# Designing a minibinder for ubiquitin-conjugating enzyme E2 variant 1C

The surface this binder covers on ubiquitin-conjugating enzyme E2 variant 1C consists mainly of a helix near the N-terminus, bearing both hydrophobic and acidic side chains, and the loops beside it. The 63-residue minibinder lays two helices against it. Every structure and binding outcome described here is computed, and none has been measured.

Target sequence: MTLGSGSSVVVPRNFRLLEELERGEKGIGDGTVSYGMDDGDDIYMRSWTGTIIGPHNTVHEGRIYQLKLFCDKDYPEKPPTVRFHSRINMTCVNHDTGVVDSKKFGVLANWQRQYTMEDILTQLKKEMAASHNRKLVQPPEGTFF

Starting binder: QRRRPPGLRRLADALVDRWAAILRRRFARYGSPGHRALVRHDARLLRAYMPEEEFQRIFGDIL

Predicted starting complex, target first:
């Protein structure tokens, strides 16, 4: 909970993304989620690639999932758009496009400006292990949307 | 010289200092013209948050 019911310091978009870039480069936790910026020449830092390693004891185990995250001009007031590139069968992921449906994924559905790309990837990994996803029949490994 | 209200201003100064350090390190580490343009762009955004003398001391050699 932010004790400051109003933020006393609003971090500008570019510096928020600069901090996320630094965080992603240093490595996150046990390394099972990661992300980086796609275009080092894009001063607006819009296009990102994320990676999730499928959690143990699920049908996703051992698979490496690549995702695209796009931080538009209104990020972080609005969430990024998020799309799996690697094929996956999950309830919150559109079967035809790979787009994560914001209405079915809590981080996007209840977006708060303090949430980050790390939060998105971490929670998507947790969703893979949820009871409604952990045993869903998966498309062949190494296939893409 | 910057005037700094207690407490809140010091937190903002700590953030500005952190961002400046990040930008300096990235400029030194990454030599691509595009990334250096990104660093300069963000440095110019920081200009508004510090006295001009301090800004030139930190970033003058890379502008």
């Amino acid at each position: 909970m932010t004790l400051g019911s109003g933020s006393s310091v609003v971090v500008p978009r570019n510096f928020r993304l600069l901090e996320e870039l630094e965080r992603g480069e240093k490595g996150i936790g046990d390394g099972t989620v990661s992300y980086g910026m796609d275009d080092g020449d894009d001063i607006y830092m819009r296009s990102w690639t994320g990676t999730i390693i499928g959690p143990h004891n699920t049908v996703h185990e051992g698979r490496i999932y690549q995702l695209k995250l796009f931080c538009d001009k209104d990020y972080p007031e609005k969430p990024p758009t998020v799309r799996f590139h690697s094929r996956i069968n999950m309830t919150c992921v559109n079967h035809d496009t790979g787009v994560v449906d914001s209405k079915k994924f809590g981080v996007l559905a209840n977006w708060q400006r303090q949430y980050t790309m790390e939060d998105i990837l971490t929670q998507l990994k947790k969703e893979m292990a949820a009871s409604h996803n952990r045993k869903l029949v998966q498309p062949p490994e190494g296939t893409f949307f | 010289q910057r005037r700094r209200p207690p407490g809140l201003r010091r937190l903002a100064d700590a953030l500005v200092d952190r961002w400046a350090a990040i930008l300096r390190r990235r400029f030194a580490r990454y030599g691509s013209p595009g990334h250096r343009a990104l660093v300069r762009h963000d440095a110019r955004l920081l200009r508004a948050y510090m006295p001009e003398e301090e800004f030139q001391r930190i970033f003058g050699d890379i502008l």

Each trial mutates the parent sequence, meaning the best design up to that point.

## L38V

Is binding lost with L38V?

Yes, predicted binding declines, and the mutation is dropped. Leu38, on the binder's second helix, rests against the target's Ile43 and Met45. With valine, the binder cannot be placed reliably, so its contacts are unknown. The shorter side chain may fall short of this hydrophobic patch.

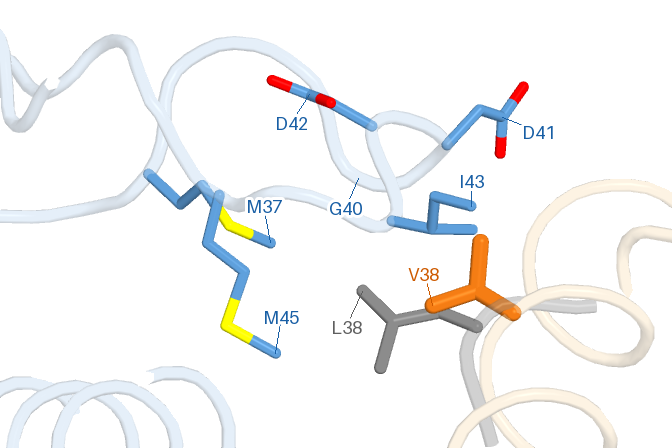
L38V, with the old side chain in grey, the new one in orange, and target residues including Met37, Ile43 and Met45 in blue. These views use one predicted model apiece and draw its polar contacts as dashes; the discussion ignores those that don't recur across predictions.

## R25K

Does R25K undermine what the parent sequence already does well?

Yes, it undermines predicted binding, so arginine stays. Arg25, on the binder's first helix, forms a salt bridge with the target's Glu22, whereas the lysine variant yields no trustworthy complex. Since both are positive, arginine's reach or its broad hydrogen-bonding tip may matter.

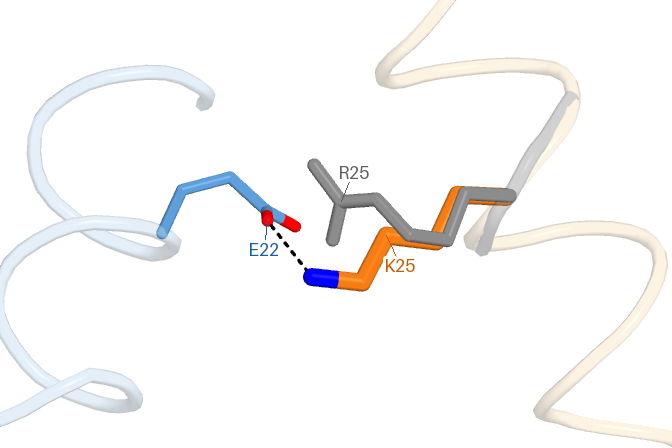
R25K beside the target's Glu22.

## L15M/G34Q

How does L15M/G34Q fare against the target compared with the parent sequence?

It fares worse in the prediction, and neither mutation is kept. Met15 on the binder's first helix touches the target's Val9, as leucine does. On the second helix, Gly34's backbone hydrogen bond to the target's Asp41 gives way to glutamine packing against Gly40 and Asp41, while binder His41 gains contact with target Tyr44. The lost bond could be the cost, but the mutations cannot be judged separately.

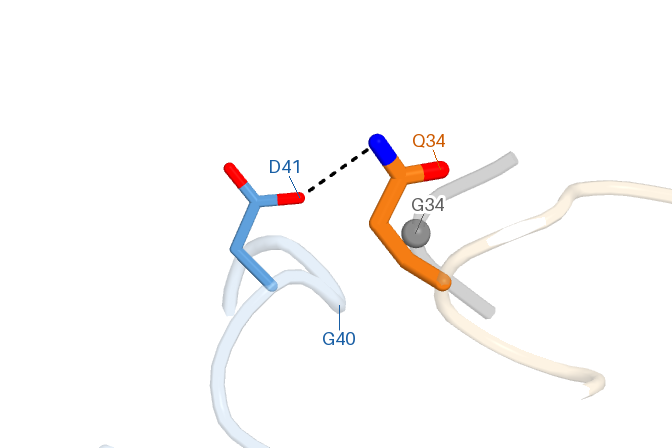
G34Q beside the target's Gly40 and Asp41.

## W19Y

Does W19Y favour binding or disfavour it?

Neither, the prediction suggests, and the parent sequence stands. Trp19 on the binder's first helix lies against the target's Val11, Pro12, Phe15 and Glu19, hydrogen bonding to the last. Tyrosine gives up that bond and the Pro12 contact, but its ring apparently preserves enough packing.

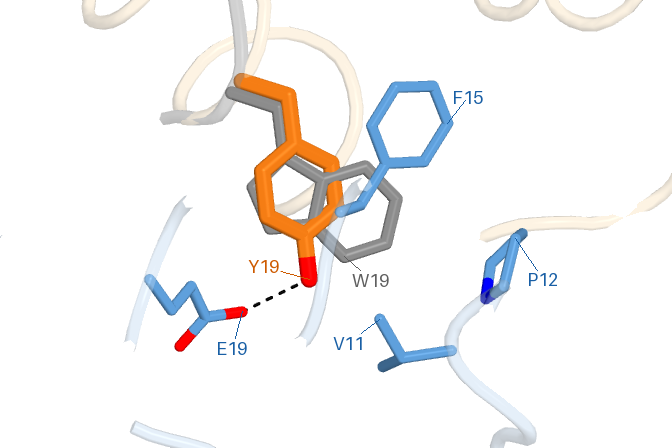
W19Y with the target's Val11, Pro12, Phe15 and Glu19.

## R18E

Is binding lost with R18E?

Yes, predicted binding declines sharply, and arginine is retained. Arg18 on the binder's first helix makes a salt bridge with the target's Glu19. The variant has no dependable bound structure, plausibly because glutamate turns attraction into repulsion.

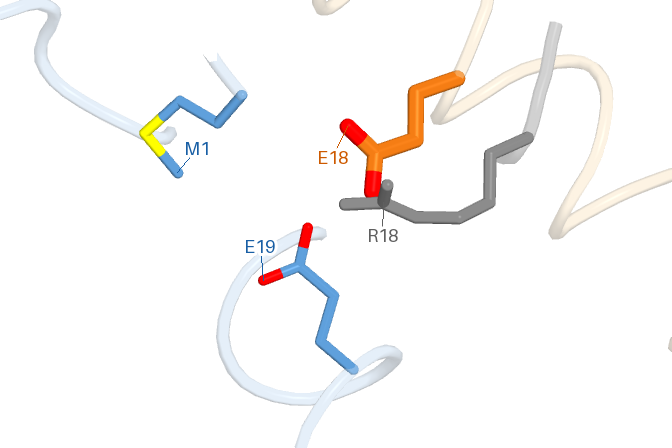
R18E with the target's Met1 and Glu19.

## D42N

Does D42N undermine what the parent sequence does well?

No, it is predicted to build on it, and D42N is carried forward. Position 42 on the binder's second helix keeps its hydrogen bond to the target's Asn14, while its packing shifts from Phe15 to Leu18. A neutral amide is probably easier than a charged carboxylate to bury beside these hydrophobic residues.

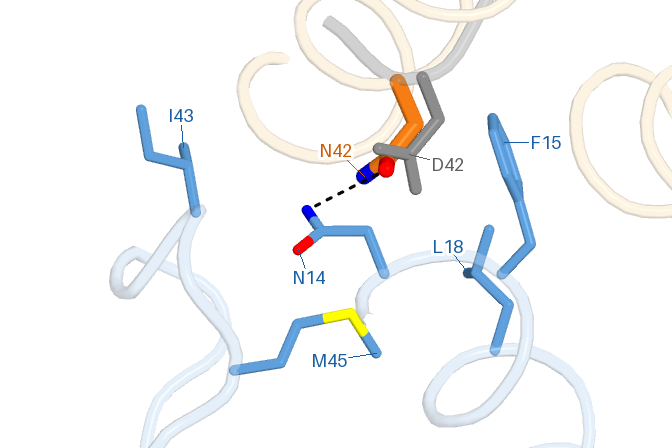
D42N among target residues including Asn14, Phe15 and Leu18.

## W19Y on the D42N background

How does W19Y fare now that the parent sequence carries D42N?

It fares better in the prediction and is kept. The binder's Tyr19 again packs against the target's Val11, Phe15 and Glu19 without reaching Pro12, but now retains the hydrogen bond to Glu19. Elsewhere, binder Tyr49 meets target Phe15, and binder Leu15 leaves target Val9. Asn42 may let the interface settle in a way that suits tyrosine, a reminder that a mutation's value depends on its background.

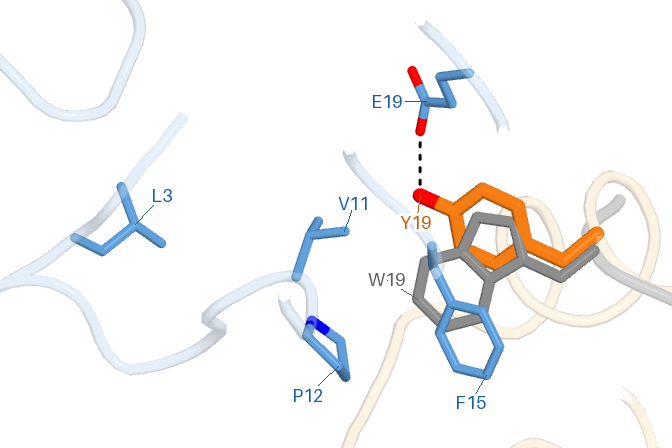
W19Y with target residues including Val11, Pro12, Phe15 and Glu19.

## A12Y

Does A12Y favour binding or disfavour it?

It strongly disfavours predicted binding and is discarded. Ala12, in a binder loop, only grazes the target's Val9. Tyrosine packs against it, but binder Gly34 loses its hydrogen bond to target Asp41, and binder Leu38 and Tyr49 part from target Met37 and Phe15, respectively. The bulky ring may lever the binder out of position.

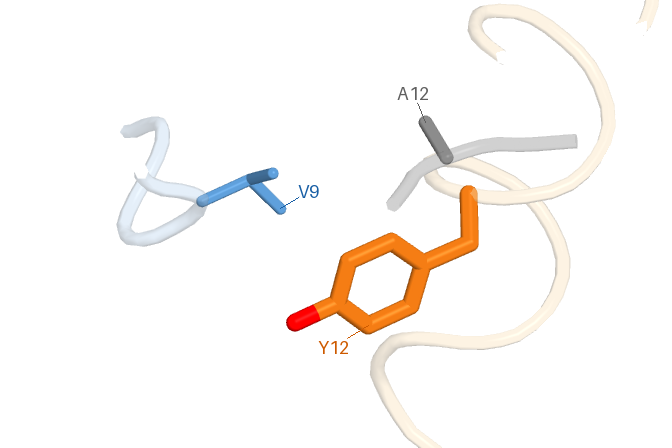
A12Y beside the target's Val9.

## R26K

Is binding lost with R26K?

Yes, predicted binding falls steeply, so arginine stays. On the binder's first helix, Lys26 reproduces arginine's packing against the target's Leu21 and its salt bridges to Glu22 and Glu25. Binder Tyr30 loses its hydrogen bond to that same Glu25, but the contacts do not fully explain so large a drop.

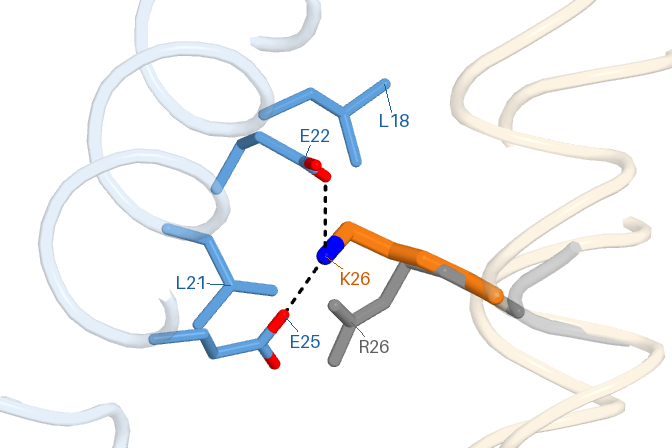
R26K with the target's Leu18, Leu21, Glu22 and Glu25.

## Y30N/P33Y

Does Y30N/P33Y undermine the parent sequence's hold on the target?

No, it keeps pace in the prediction, though it is not adopted. Asparagine in the binder's loop forfeits Tyr30's hydrogen bond to the target's Glu25. On the second helix, Pro33 only brushes the target's Asp41, and tyrosine there finds no lasting partner. A new salt bridge from binder Arg29 to target Glu25 may compensate.

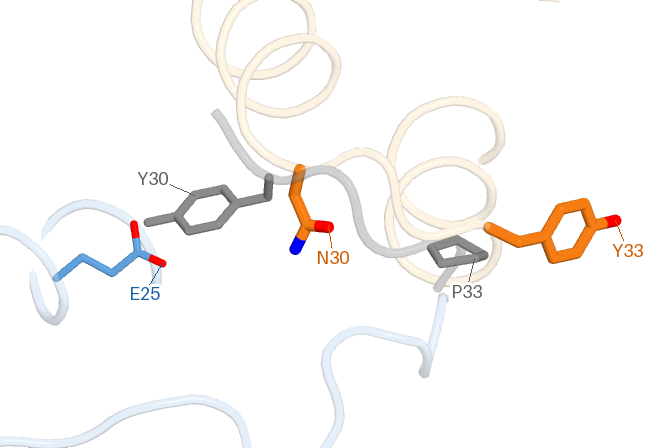
Y30N/P33Y with the target's Glu25.

## A12P/L38F

How does A12P/L38F compare with the parent sequence?

It is predicted to fare better, and both mutations are carried forward. Pro12 in the binder's loop settles against the target's Val9, which alanine scarcely reaches. On the second helix, Phe38 keeps leucine's contacts with the target's Met37, Ile43 and Met45 and extends to Leu18, Leu21 and Asp42. Binder Gly34 loses its backbone hydrogen bond to target Asp41.

The aromatic ring may fill the hydrophobic patch more completely, and proline may steady the loop without tyrosine's bulk. Neither mutation is tested alone, so neither can take the credit.

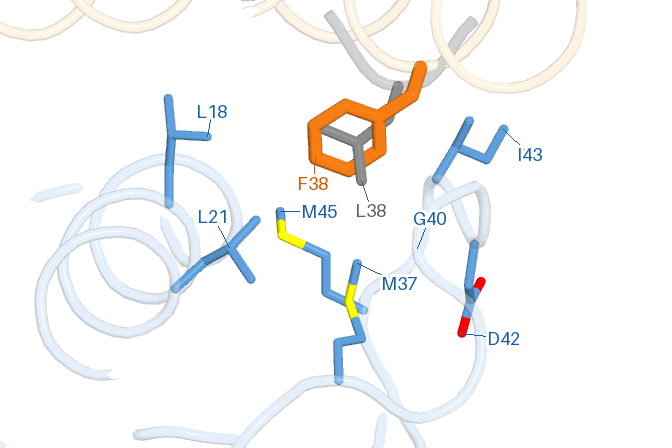
L38F among target residues including Leu18, Leu21, Met37, Ile43 and Met45.

## R10Q

Does R10Q favour binding or disfavour it?

Neither, it seems from the prediction, and the parent sequence is unchanged. At this binder loop position, neither arginine nor glutamine engages the target consistently, which probably makes the charge dispensable.

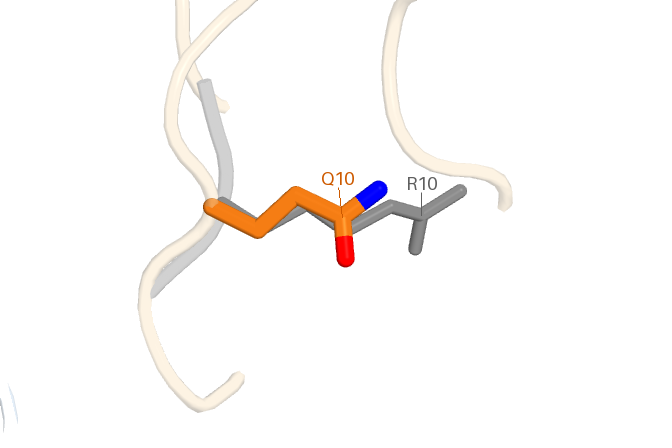
R10Q, with no target residue near enough to be drawn.

## L46K

Is binding lost with L46K?

Yes, predicted binding declines greatly, and leucine remains. Leu46 on the binder's second helix sits against the target's Phe15. Lysine yields no convincing bound arrangement, probably because its charged end is costly to bury in this nonpolar spot.

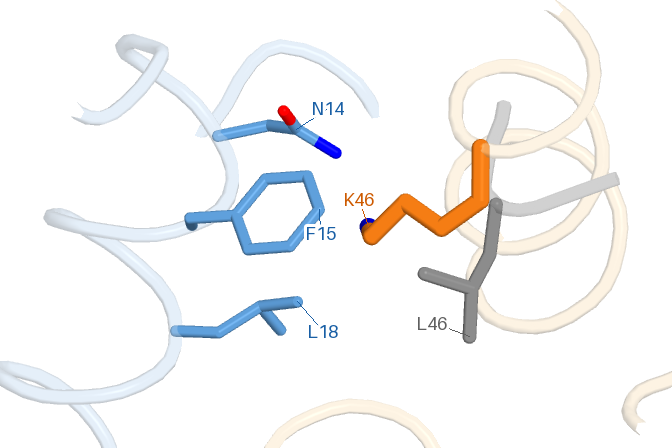
L46K with the target's Asn14, Phe15 and Leu18.

## G34I

Does G34I undermine what the parent sequence does well?

Yes, it severely undermines predicted binding and is rejected. Gly34 on the binder's second helix now only skims the target's Asp41, whereas isoleucine presses against it. A large side chain may crowd this target loop, which would also fit the earlier variant containing G34Q.

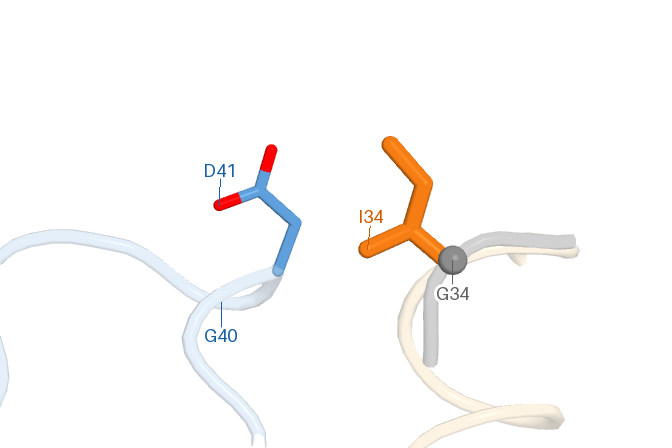
G34I beside the target's Gly40 and Asp41.

## G31P

How does G31P fare beside the parent sequence?

It fares about equally in the prediction, and glycine stays. Neither residue holds a contact with the target from this loop between the binder's helices, and the turn apparently tolerates proline's rigidity.

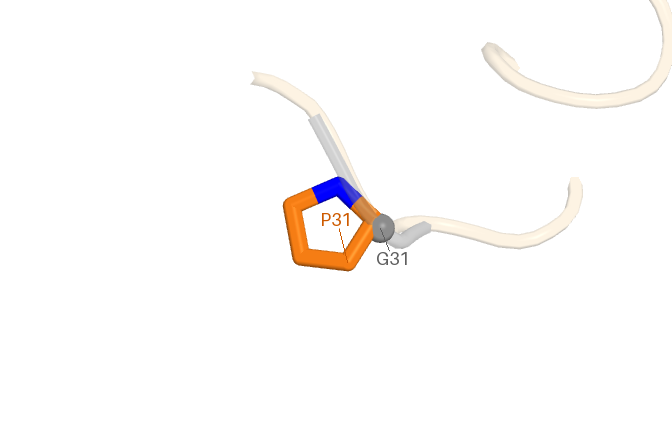
G31P, with no target residue close enough to show.

## A48Q

Does A48Q favour binding or disfavour it?

Neither, as modelled, so it is not kept. Position 48 lies on the binder's second helix, but neither alanine nor glutamine makes persistent contact, suggesting that it points away from the target.

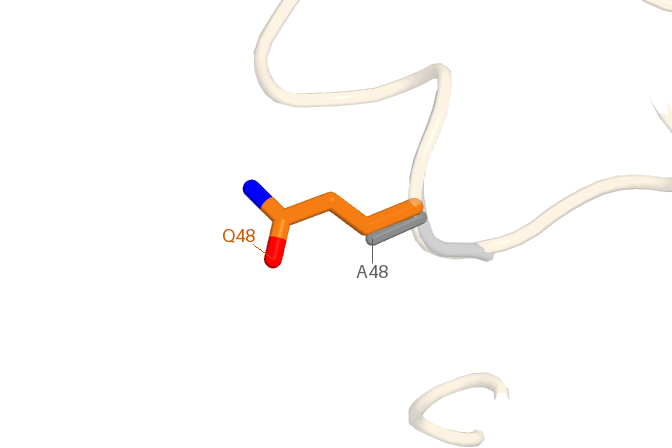
A48Q, with no target residue near enough to appear.

## The resulting design

The best design overall carries A12P/W19Y/L38F/D42N. It is predicted to bind far better than the starting binder, and its interface is modelled with confidence.

Final binder: QRRRPPGLRRLPDALVDRYAAILRRRFARYGSPGHRAFVRHNARLLRAYMPEEEFQRIFGDIL

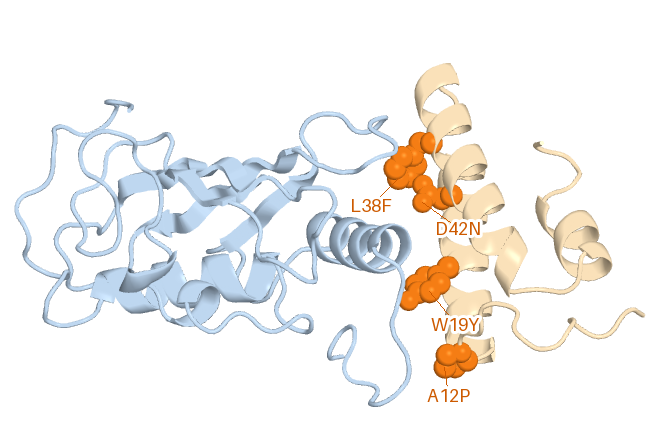
The whole final complex, with the target in pale blue, the binder in pale orange, and side chains that differ from the start as orange spheres.

## What does this target want from a binder?

Along the binder's first helix, the predictions favour arginines at 18, 25 and 26, facing the target's Glu19, Glu22 and Glu25. Beside them, binder Ile22 and Leu23 cover target Leu18. Position 19 suits an aromatic residue that can hydrogen bond to target Glu19, with tyrosine preferred once Asn42 is present.

On the second helix, they favour a neutral amide at 42 facing target Asn14, with Leu45, Leu46 and Tyr49 around target Phe15. A large hydrophobic residue suits position 38, opposite the target's Met37, Ile43 and Met45; phenylalanine there is favoured together with proline at 12.

Binder positions 10, 31 and 48 tolerate the mutations tried. The predictions argue against negative charge at 18, lysine at 25, 26 or 46, shrinking 38 to valine, and bulk at 12 or 34, even where that bulk adds a local contact.